Antibody Fv variants against bacterial YciH

This site on YciH, a bacterial stress response translation initiation inhibitor, poses a problem of mixed chemistry. Its helices and loops place leucines and alanines beside polar and charged groups, so a binder must cover nonpolar surface without burying polar atoms that have no partner. All structures and outcomes here are computed, and none has been checked by experiment.

Target sequence: MPDRLVYSTDSGEVTHCPVCHQPYRHCRCDSGSQPAASSAPSGGSVRVSRERAQRGGKTVTVIRGLPASQSELETLARSLKRLCGAGGTVKNGTIEIQGDHCDKILAHLQALGYRAKRAGG

Starting Fv: VH: EVQLVQSGAEVKKPGSSVKVSCKASGGTLKNSVVSWVRQAPGQGLEWMGGIYSFLGMLNYAQKFQGRVTITADESTSTAYMELSSLRSEDTAVYYCARLPASLGSDNHVSWGQGTLVTVSS VL: NFMLTQPHSVSESPGKTVTISCTRSSGSSGGYYYYWYQQRPGSAPTTVIYRNDKRPSGVPDRFSGSIDSSSNSASLTISGLKTEDEADYYCQSNGDITNTWVFGGGTKLTVL

The two are predicted to dock like this:
């Protein structure tokens, strides 16, 4: 994984925008600063589901509700593709990973601290 | 239950380095987030950084960026934290903490016993 | 990143109930897990609540955790308070996207 994930601030030093109070990655003062809000449940959990890409299509694992910017979603998606040995993409504020990897992805999202639940069947 | 056993206490001079080990017994670090957390005398818990080898994730708190190095040796189930350019304010108890990536019960954080590092001239 | 704010101290009598709050400065509490750690003087922390509301084996059911999305907070509730519950309590949650950990400042619980 690239070292882009080495960007955390400690609990005593906060690098938030003074206007919107978000971390700089999520600052709403820029055109791209808003989180991927349309895909995020209002105050809700991250959802992981097994779906079909289309009628009769291949199985994909879809992750919705991540409270993260497009660039952060792309970073996580690269890690999940590596974890699953599969292709995938980020679109419309969601991550799609080819194949049925719900349990593996769920376990790792939970270990990363996301309140992640299986959705659907 | 996985038990984390850390290396013994150390007395260091300013400007030197310390490397603390954290060995998992009764389990593995492979599917685990391992964090390093310190606590100065009379103070709260302070996250320094963490490693999640299975996802290729390595993160440092901004405060310690450039001075801390976190590694893991999966063959020995041992994680390491090295802090360089020590100052007197680095005197603290250093803990490792492990969060497994699994869907089973008792997927909670385990803590090492702590390693006192004293930095004095 | 974000901050977690806890009361500096709380106190209550044995047998009563105490609630310790943990308020998140940014992001939604509903999207992230919260963990609660108990630390007695001279000892390493131990987990009393994980993933918002779950108890490790051996932790009494008088310890409970909850999330309140409207106040963007998590809470630890200890009912039937005992003198051995006197300790420091820390909440912890994660930052966006990564395994970054953020701790609250800690709450000293005194049992009178």
């Amino acid at each position: 994984m690239p070292d882009r994930l080495v960007y955390s601030t400690d609990s005593g030093e906060v690098t938030h925008c003074p206007v919107c109070h978000q971390p700089y990655r999520h600052c709403r003062c820029d055109s791209g600063s808003q989180p991927a809000a349309s895909s995020a449940p209002s105050g809700g959990s991250v959802r992981v589901s097994r779906e079909r890409a289309q009628r009769g299509g291949k199985t994909v694992t879809v992750i919705r509700g991540l409270p993260a910017s497009q660039s952060e979603l792309e970073t996580l998606a690269r890690s999940l593709k590596r974890l699953c040995g599969a292709g995938g993409t980020v679109k419309n504020g969601t991550i799609e990973i080819q194949g049925d990897h719900c349990d593996k992805i769920l376990a790792h999202l939970q270990a990363l601290g996301y309140r992640a639940k299986r959705a659907g069947g | 239950e996985v038990q984390l056993v850390q290396s013994g206490a150390e007395v260091k001079k300013p400007g030197s380095s310390v490397k603390v080990s954290c060995k998992a017994s009764g389990g593995t670090l492979k599917n685990s987030v391992v964090s390093w957390v310190r606590q100065a005398p009379g103070q709260g818990l302070e996250w320094m950084g963490g490693i999640y080898s299975f996802l290729g994730m390595l993160n440092y708190a901004q405060k310690f960026q450039g001075r801390v190095t976190i590694t893991a040796d999966e063959s020995t189930s041992t994680a390491y934290m090295e802090l360089s350019s020590l100052r007197s304010e680095d005197t603290a108890v250093y803990y490792c903490a492990r969060l497994p990536a699994s869907l089973g019960s008792d997927n909670h954080v385990s803590w090492g016993q702590g390693t006192l590092v004293t930095v004095s001239s | 990143n974000f901050m977690l704010t806890q009361p500096h101290s709380v106190s209550e009598s044995p047998g009563k109930t105490v609630t310790i709050s943990c308020t998140r400065s940014s992001g939604s509490s509903g999207g992230y897990y919260y963990y609660w750690y108990q630390q007695r003087p001279g000892s390493a922390p131990t987990t009393v609540i994980y993933r918002n509301d779950k108890r490790p084996s051996g932790v009494p059911d008088r310890f409970s955790g909850s999330i309140d999305s409207s106040s963007n907070s998590a809470s630890l509730t200890i009912s039937g308070l005992k003198t051995e519950d006197e300790a420091d309590y820390y909440c912890q949650s994660n930052g966006d996207i990564t395994n970054t950990w953020v701790f609250g400042g800690g709450t000293k619980l005194t049992v009178l």

Numbering is sequential along each chain, and residues given without a chain belong to the target. Each variant is compared with the parent sequence, the best design up to that point.

1. Light-chain T98L replaces a CDR-L3 threonine that only grazes target L112 and Y114. The variant ranks higher and becomes the parent sequence. In a shifted pose, the leucine rests against E72, L76, L112 and Y114, and its backbone hydrogen-bonds to E72. A larger nonpolar side chain probably covers this largely hydrophobic patch better than threonine does.

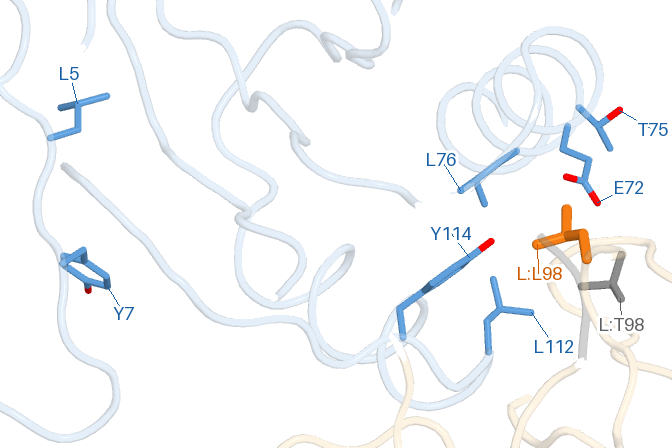
Light-chain T98L is shown with the old side chain in gray, the new one in orange, and target residues including E72, L76, L112 and Y114 in blue. Only one of the repeated predictions is pictured each time, with dashes for its possible hydrogen bonds; the description keeps to bonds found in a majority of the models.

2. Light-chain Y35K and R51Y alter two neighbors of target Q110: the CDR-L1 tyrosine brushes it, and the CDR-L2 arginine hydrogen-bonds to it. The pair is predicted to be tolerated, but is not kept. The lysine finds no steady partner, and the new tyrosine only skims Q110 and A111. The arginine's hydrogen bond appears dispensable in this setting.

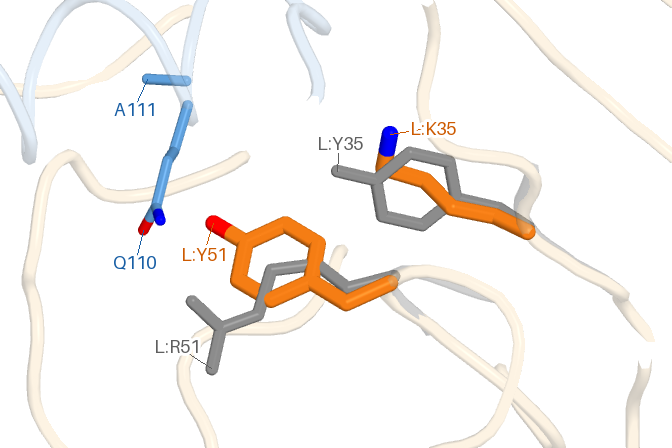
Light-chain R51Y and Y35K appear with target Q110 and A111, the old binder laid onto the new pose.

3. Heavy-chain M57L changes a CDR-H2 methionine lying against L76 and L112. The ranking is essentially unchanged, so methionine stays. Leucine holds L112 but gives up L76, suggesting that either nonpolar side chain is adequate.

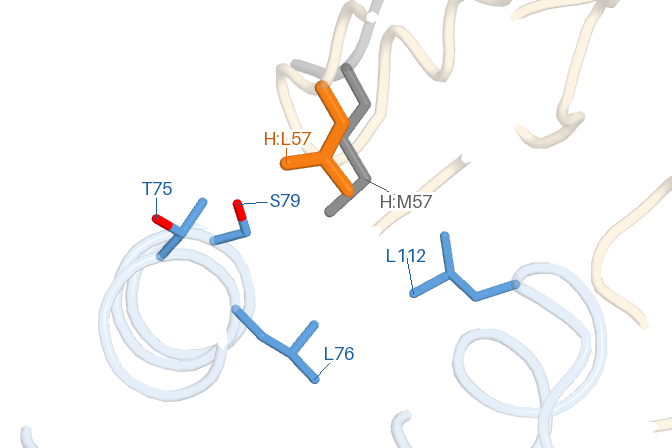
Heavy-chain M57L is shown with target T75, L76, S79 and L112.

4. Light-chain L98N puts an amide in place of the leucine contacting E72, L76, L112 and Y114. This is expected to reduce affinity, and leucine is retained. Asparagine makes no lasting contact, and several contacts elsewhere disappear as the binder shifts. Since the two residues are similar in size and threonine also ranks below leucine, nonpolar character is probably what matters.

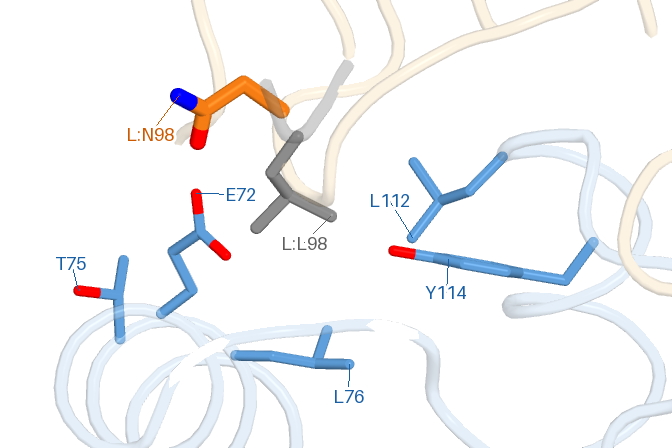
Light-chain L98N is shown with target E72, T75, L76, L112 and Y114.

5. Heavy-chain Y52H accompanies light-chain S28N. The CDR-H2 tyrosine hydrogen-bonds to H108 and covers H108, A111 and L112, while the CDR-L1 serine just reaches G43. The result is a predicted loss, and the parent sequence stands. Histidine preserves the hydrogen bond without the packing, and asparagine remains peripheral. Reduced coverage of the helix is a plausible cause, although the mutations are not tested separately.

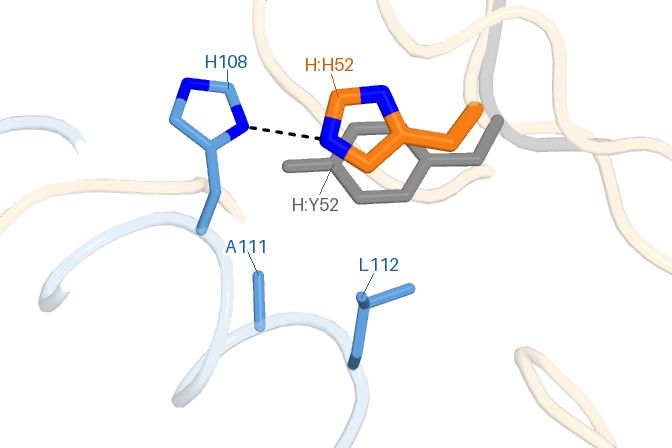
Heavy-chain Y52H is shown with target H108, A111 and L112.

6. Heavy-chain S102R lengthens a CDR-H3 residue in faint contact with A107 and Q110. Predicted affinity stays about level, and the mutation is left behind. Arginine merely brushes A107, so its charge seems to find no useful partner.

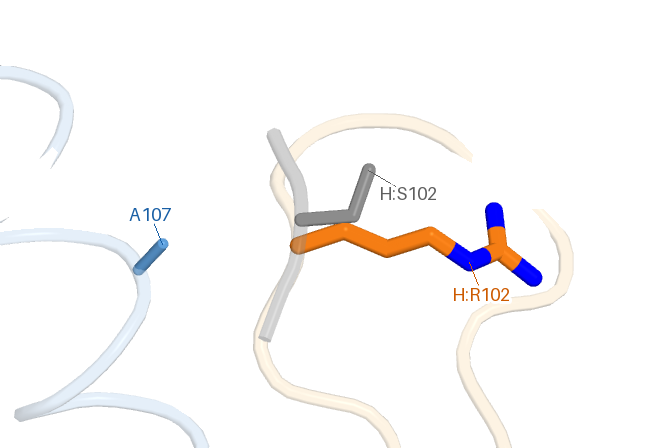
Heavy-chain S102R is shown with target A107.

7. Heavy-chain L55W and L103D replace two leucines. The first, in CDR-H2, contacts S79, L83 and L112, and the second, in CDR-H3, lies on target D103, L106 and A107. Together they are predicted to destabilize the complex greatly, and neither is kept. Tryptophan settles against R82, L83 and H108 without the leucine's backbone hydrogen bond to S79, while aspartate disengages. The bulky ring may displace its loop, and target D103 may repel the new carboxylate, but their shares are unknown.

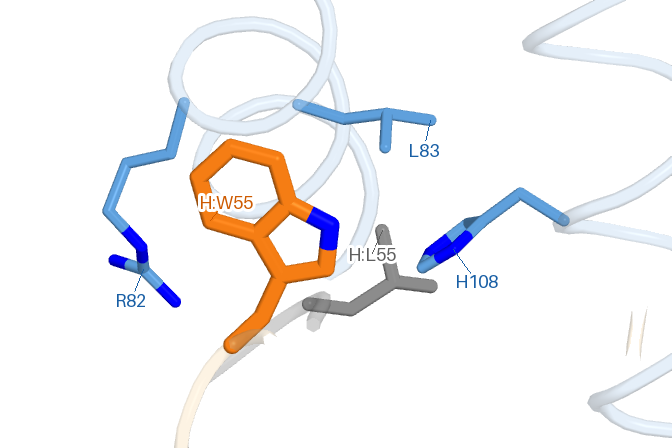
Heavy-chain L55W appears with target R82, L83 and H108, the old binder laid onto the new pose.

8. Light-chain Y33K and R51H change two hydrogen-bond partners of Q110. The CDR-L1 tyrosine also lies across Q110, G113, Y114 and R115, and its backbone pairs with that of G113. This variant ranks far lower and is dropped. The binder cannot be placed reliably, so its new contacts are unknown. Losing the ring is a reasonable suspect, since variant 2 tolerates replacing the arginine, but removing both partners of Q110 could also matter.

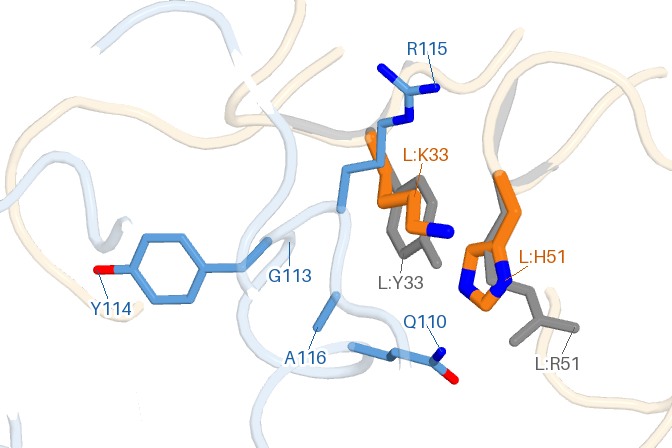
Light-chain Y33K and R51H, laid onto the earlier design's pose, appear with target Q110, G113, Y114 and R115.

9. Heavy-chain V33E changes a CDR-H1 valine resting on A111, and light-chain Y33T changes the tyrosine that reaches from Q110 to R115. A large predicted loss follows, leaving the parent sequence in place. No dependable arrangement of the complex emerges. A charge facing alanine and the removal of a broad aromatic surface could each be costly.

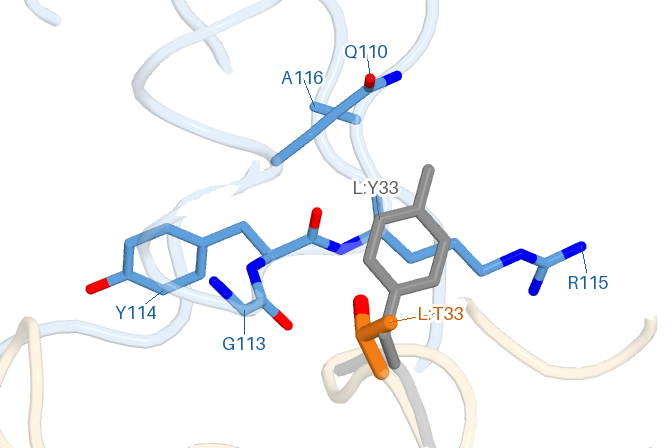
Light-chain Y33T, laid onto the earlier design's pose, appears with target Q110, G113, Y114 and R115.

10. Heavy-chain V33I, F54Q and M57H come with light-chain Y33N. In the parent sequence, the valine meets A111, the CDR-H2 phenylalanine meets L83 and H108, the methionine meets L76 and L112, and the tyrosine covers Q110 and G113 to R115. The combination is predicted to be damaging and is set aside. Isoleucine keeps A111, glutamine scarcely reaches L83, and histidine hydrogen-bonds to S79. Asparagine bonds with the target loop's backbone but loses Q110. The new polar contacts probably fail to repay the lost packing, though no single mutation can be blamed.

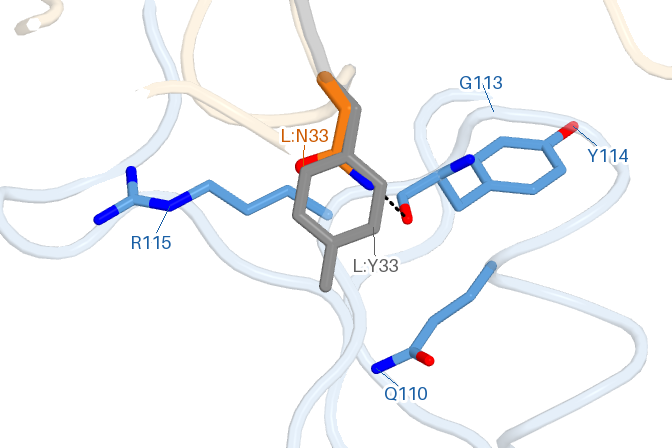
Light-chain Y33N appears with target Q110, G113, Y114 and R115, the old binder laid onto the new pose.

11. Light-chain Y32H and N52D alter a CDR-L1 tyrosine that contacts P67 and Y114, hydrogen-bonding to the P67 backbone, and a CDR-L2 asparagine that grazes R115. The pair is expected to enhance affinity and enters the parent sequence. Aspartate forms a salt bridge with R115, while histidine lies against G113 and Y114 and bonds to R115 through its backbone. Charge pairing is a likely contributor, but its effect is not isolated.

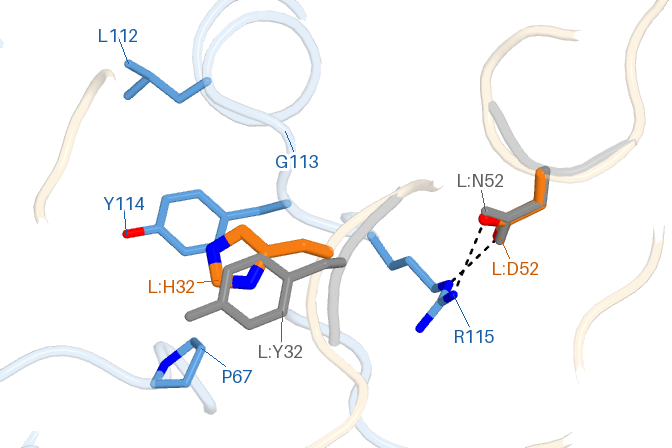
Light-chain Y32H and N52D appear with target P67, G113, Y114 and R115, the old binder laid onto the new pose.

12. Heavy-chain M57L is made in the updated parent sequence, where methionine contacts only L112. It is predicted to be tolerated, without a gain, and is not adopted. Leucine lightly touches T75, S79 and L112, while light-chain L98 picks up contact with L112, perhaps offsetting the looser fit.

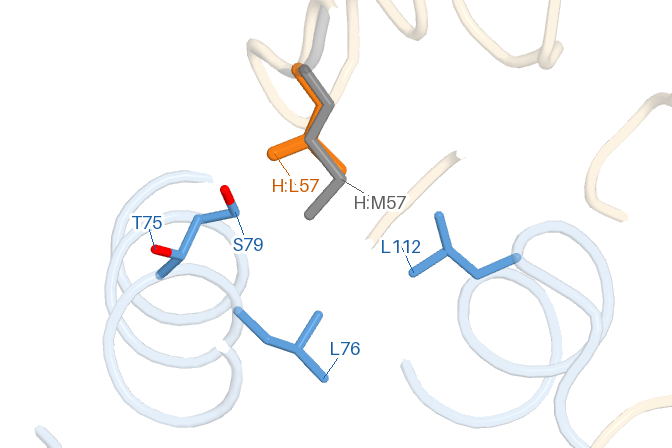
Heavy-chain M57L is shown with target T75, L76, S79 and L112.

13. Heavy-chain F54V joins light-chain H32Y, Y34V and I97K. The phenylalanine lies on L83 and H108, and the histidine on G113 and Y114. The CDR-L1 tyrosine and CDR-L3 isoleucine only skim R115 and E72, respectively. The set is predicted to be advantageous, and all four mutations carry forward. Restored light-chain Y32 regains P67 while keeping the histidine's contacts, and the other three new side chains touch the target only marginally. Broader loop coverage may explain the gain, but the credit cannot be divided, and the lysine shows no salt bridge with E72.

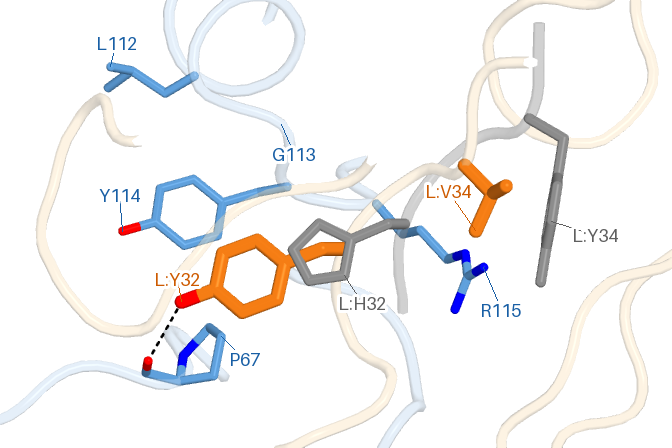
Light-chain H32Y and Y34V are shown with target P67, G113, Y114 and R115.

14. Heavy-chain Y52K and S102R are combined with light-chain S29G and G31N. The tyrosine engages H108, A111 and L112, both serines are peripheral, and the CDR-L1 glycine shares a backbone hydrogen bond with R115. The variant is expected to reduce affinity sharply and is discarded. The binder adopts a different pose, with asparagine grazing target R25 and the other three new residues making no steady contact. Losing both the aromatic packing and the backbone pairing may be responsible, since heavy-chain S102R alone has little effect.

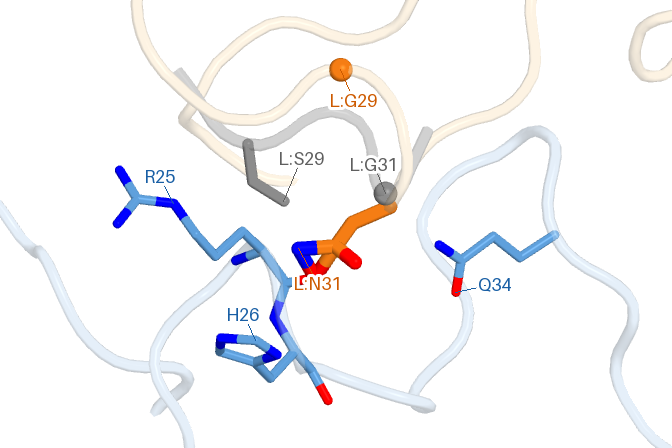
Light-chain G31N and S29G appear with target R25, H26 and Q34, the old binder laid onto the new pose.

15. Heavy-chain N31H, Y52A, V54I and L103S all face the helix carrying H108. The CDR-H1 asparagine brushes H108, the tyrosine engages H108, A111 and L112, the valine skims L83 and H108, and the leucine covers target D103, L106 and A107. The variant ranks about the same, and the parent sequence remains. Alanine and serine contribute little contact, but histidine now lies against H108 and hydrogen-bonds to it, and isoleucine reaches L83. These additions may compensate for the losses, suggesting that H108 can be engaged from more than one position.

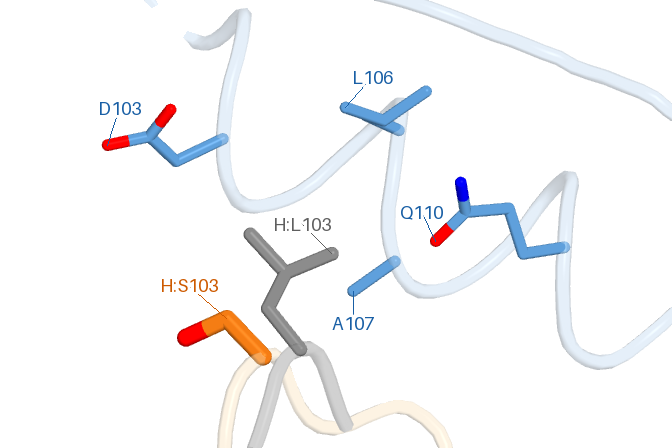
Heavy-chain L103S is shown with target D103, L106, A107 and Q110.

Variant 13 is the best design overall, ranking far higher than the start with a confidently predicted interface. It carries heavy-chain F54V and light-chain Y34V, N52D, I97K and T98L.

Final Fv: VH: EVQLVQSGAEVKKPGSSVKVSCKASGGTLKNSVVSWVRQAPGQGLEWMGGIYSVLGMLNYAQKFQGRVTITADESTSTAYMELSSLRSEDTAVYYCARLPASLGSDNHVSWGQGTLVTVSS VL: NFMLTQPHSVSESPGKTVTISCTRSSGSSGGYYVYWYQQRPGSAPTTVIYRDDKRPSGVPDRFSGSIDSSSNSASLTISGLKTEDEADYYCQSNGDKLNTWVFGGGTKLTVL

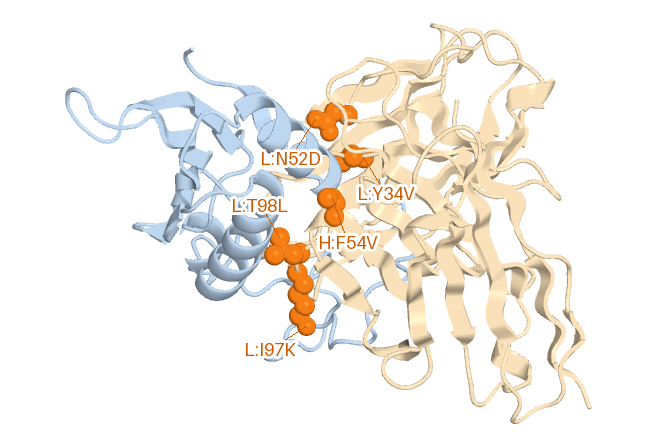
The final complex shows the target in pale blue and the binder in pale orange, with side chains that differ from the start as orange spheres.

The predictions favor nonpolar coverage of the target's helices, with aromatic and polar contacts along the G113 to R115 loop. The clearest preference is leucine at light-chain 98, facing L76 and Y114. The loop is best served by light-chain G31 for backbone pairing, light-chain Y32 and Y33 for packing and hydrogen bonds, and light-chain D52 opposite R115, although this evidence comes from combined mutations.

On the heavy chain, the favored arrangement has valine at 33 against A111, leucine at 55 against L83 and L112, and methionine or leucine at 57. Target H108 appears to want both packing and a hydrogen bond, supplied by heavy-chain Y52 or possibly heavy-chain H31. Heavy-chain 54 need not be aromatic, and heavy-chain L103 can give way to serine alongside other changes.

The predictions disfavor small polar residues at light-chain 98. They also disfavor combinations that replace light-chain Y33 or G31, put tryptophan at heavy-chain 55, or bring charge to heavy-chain 33, 52 or 103.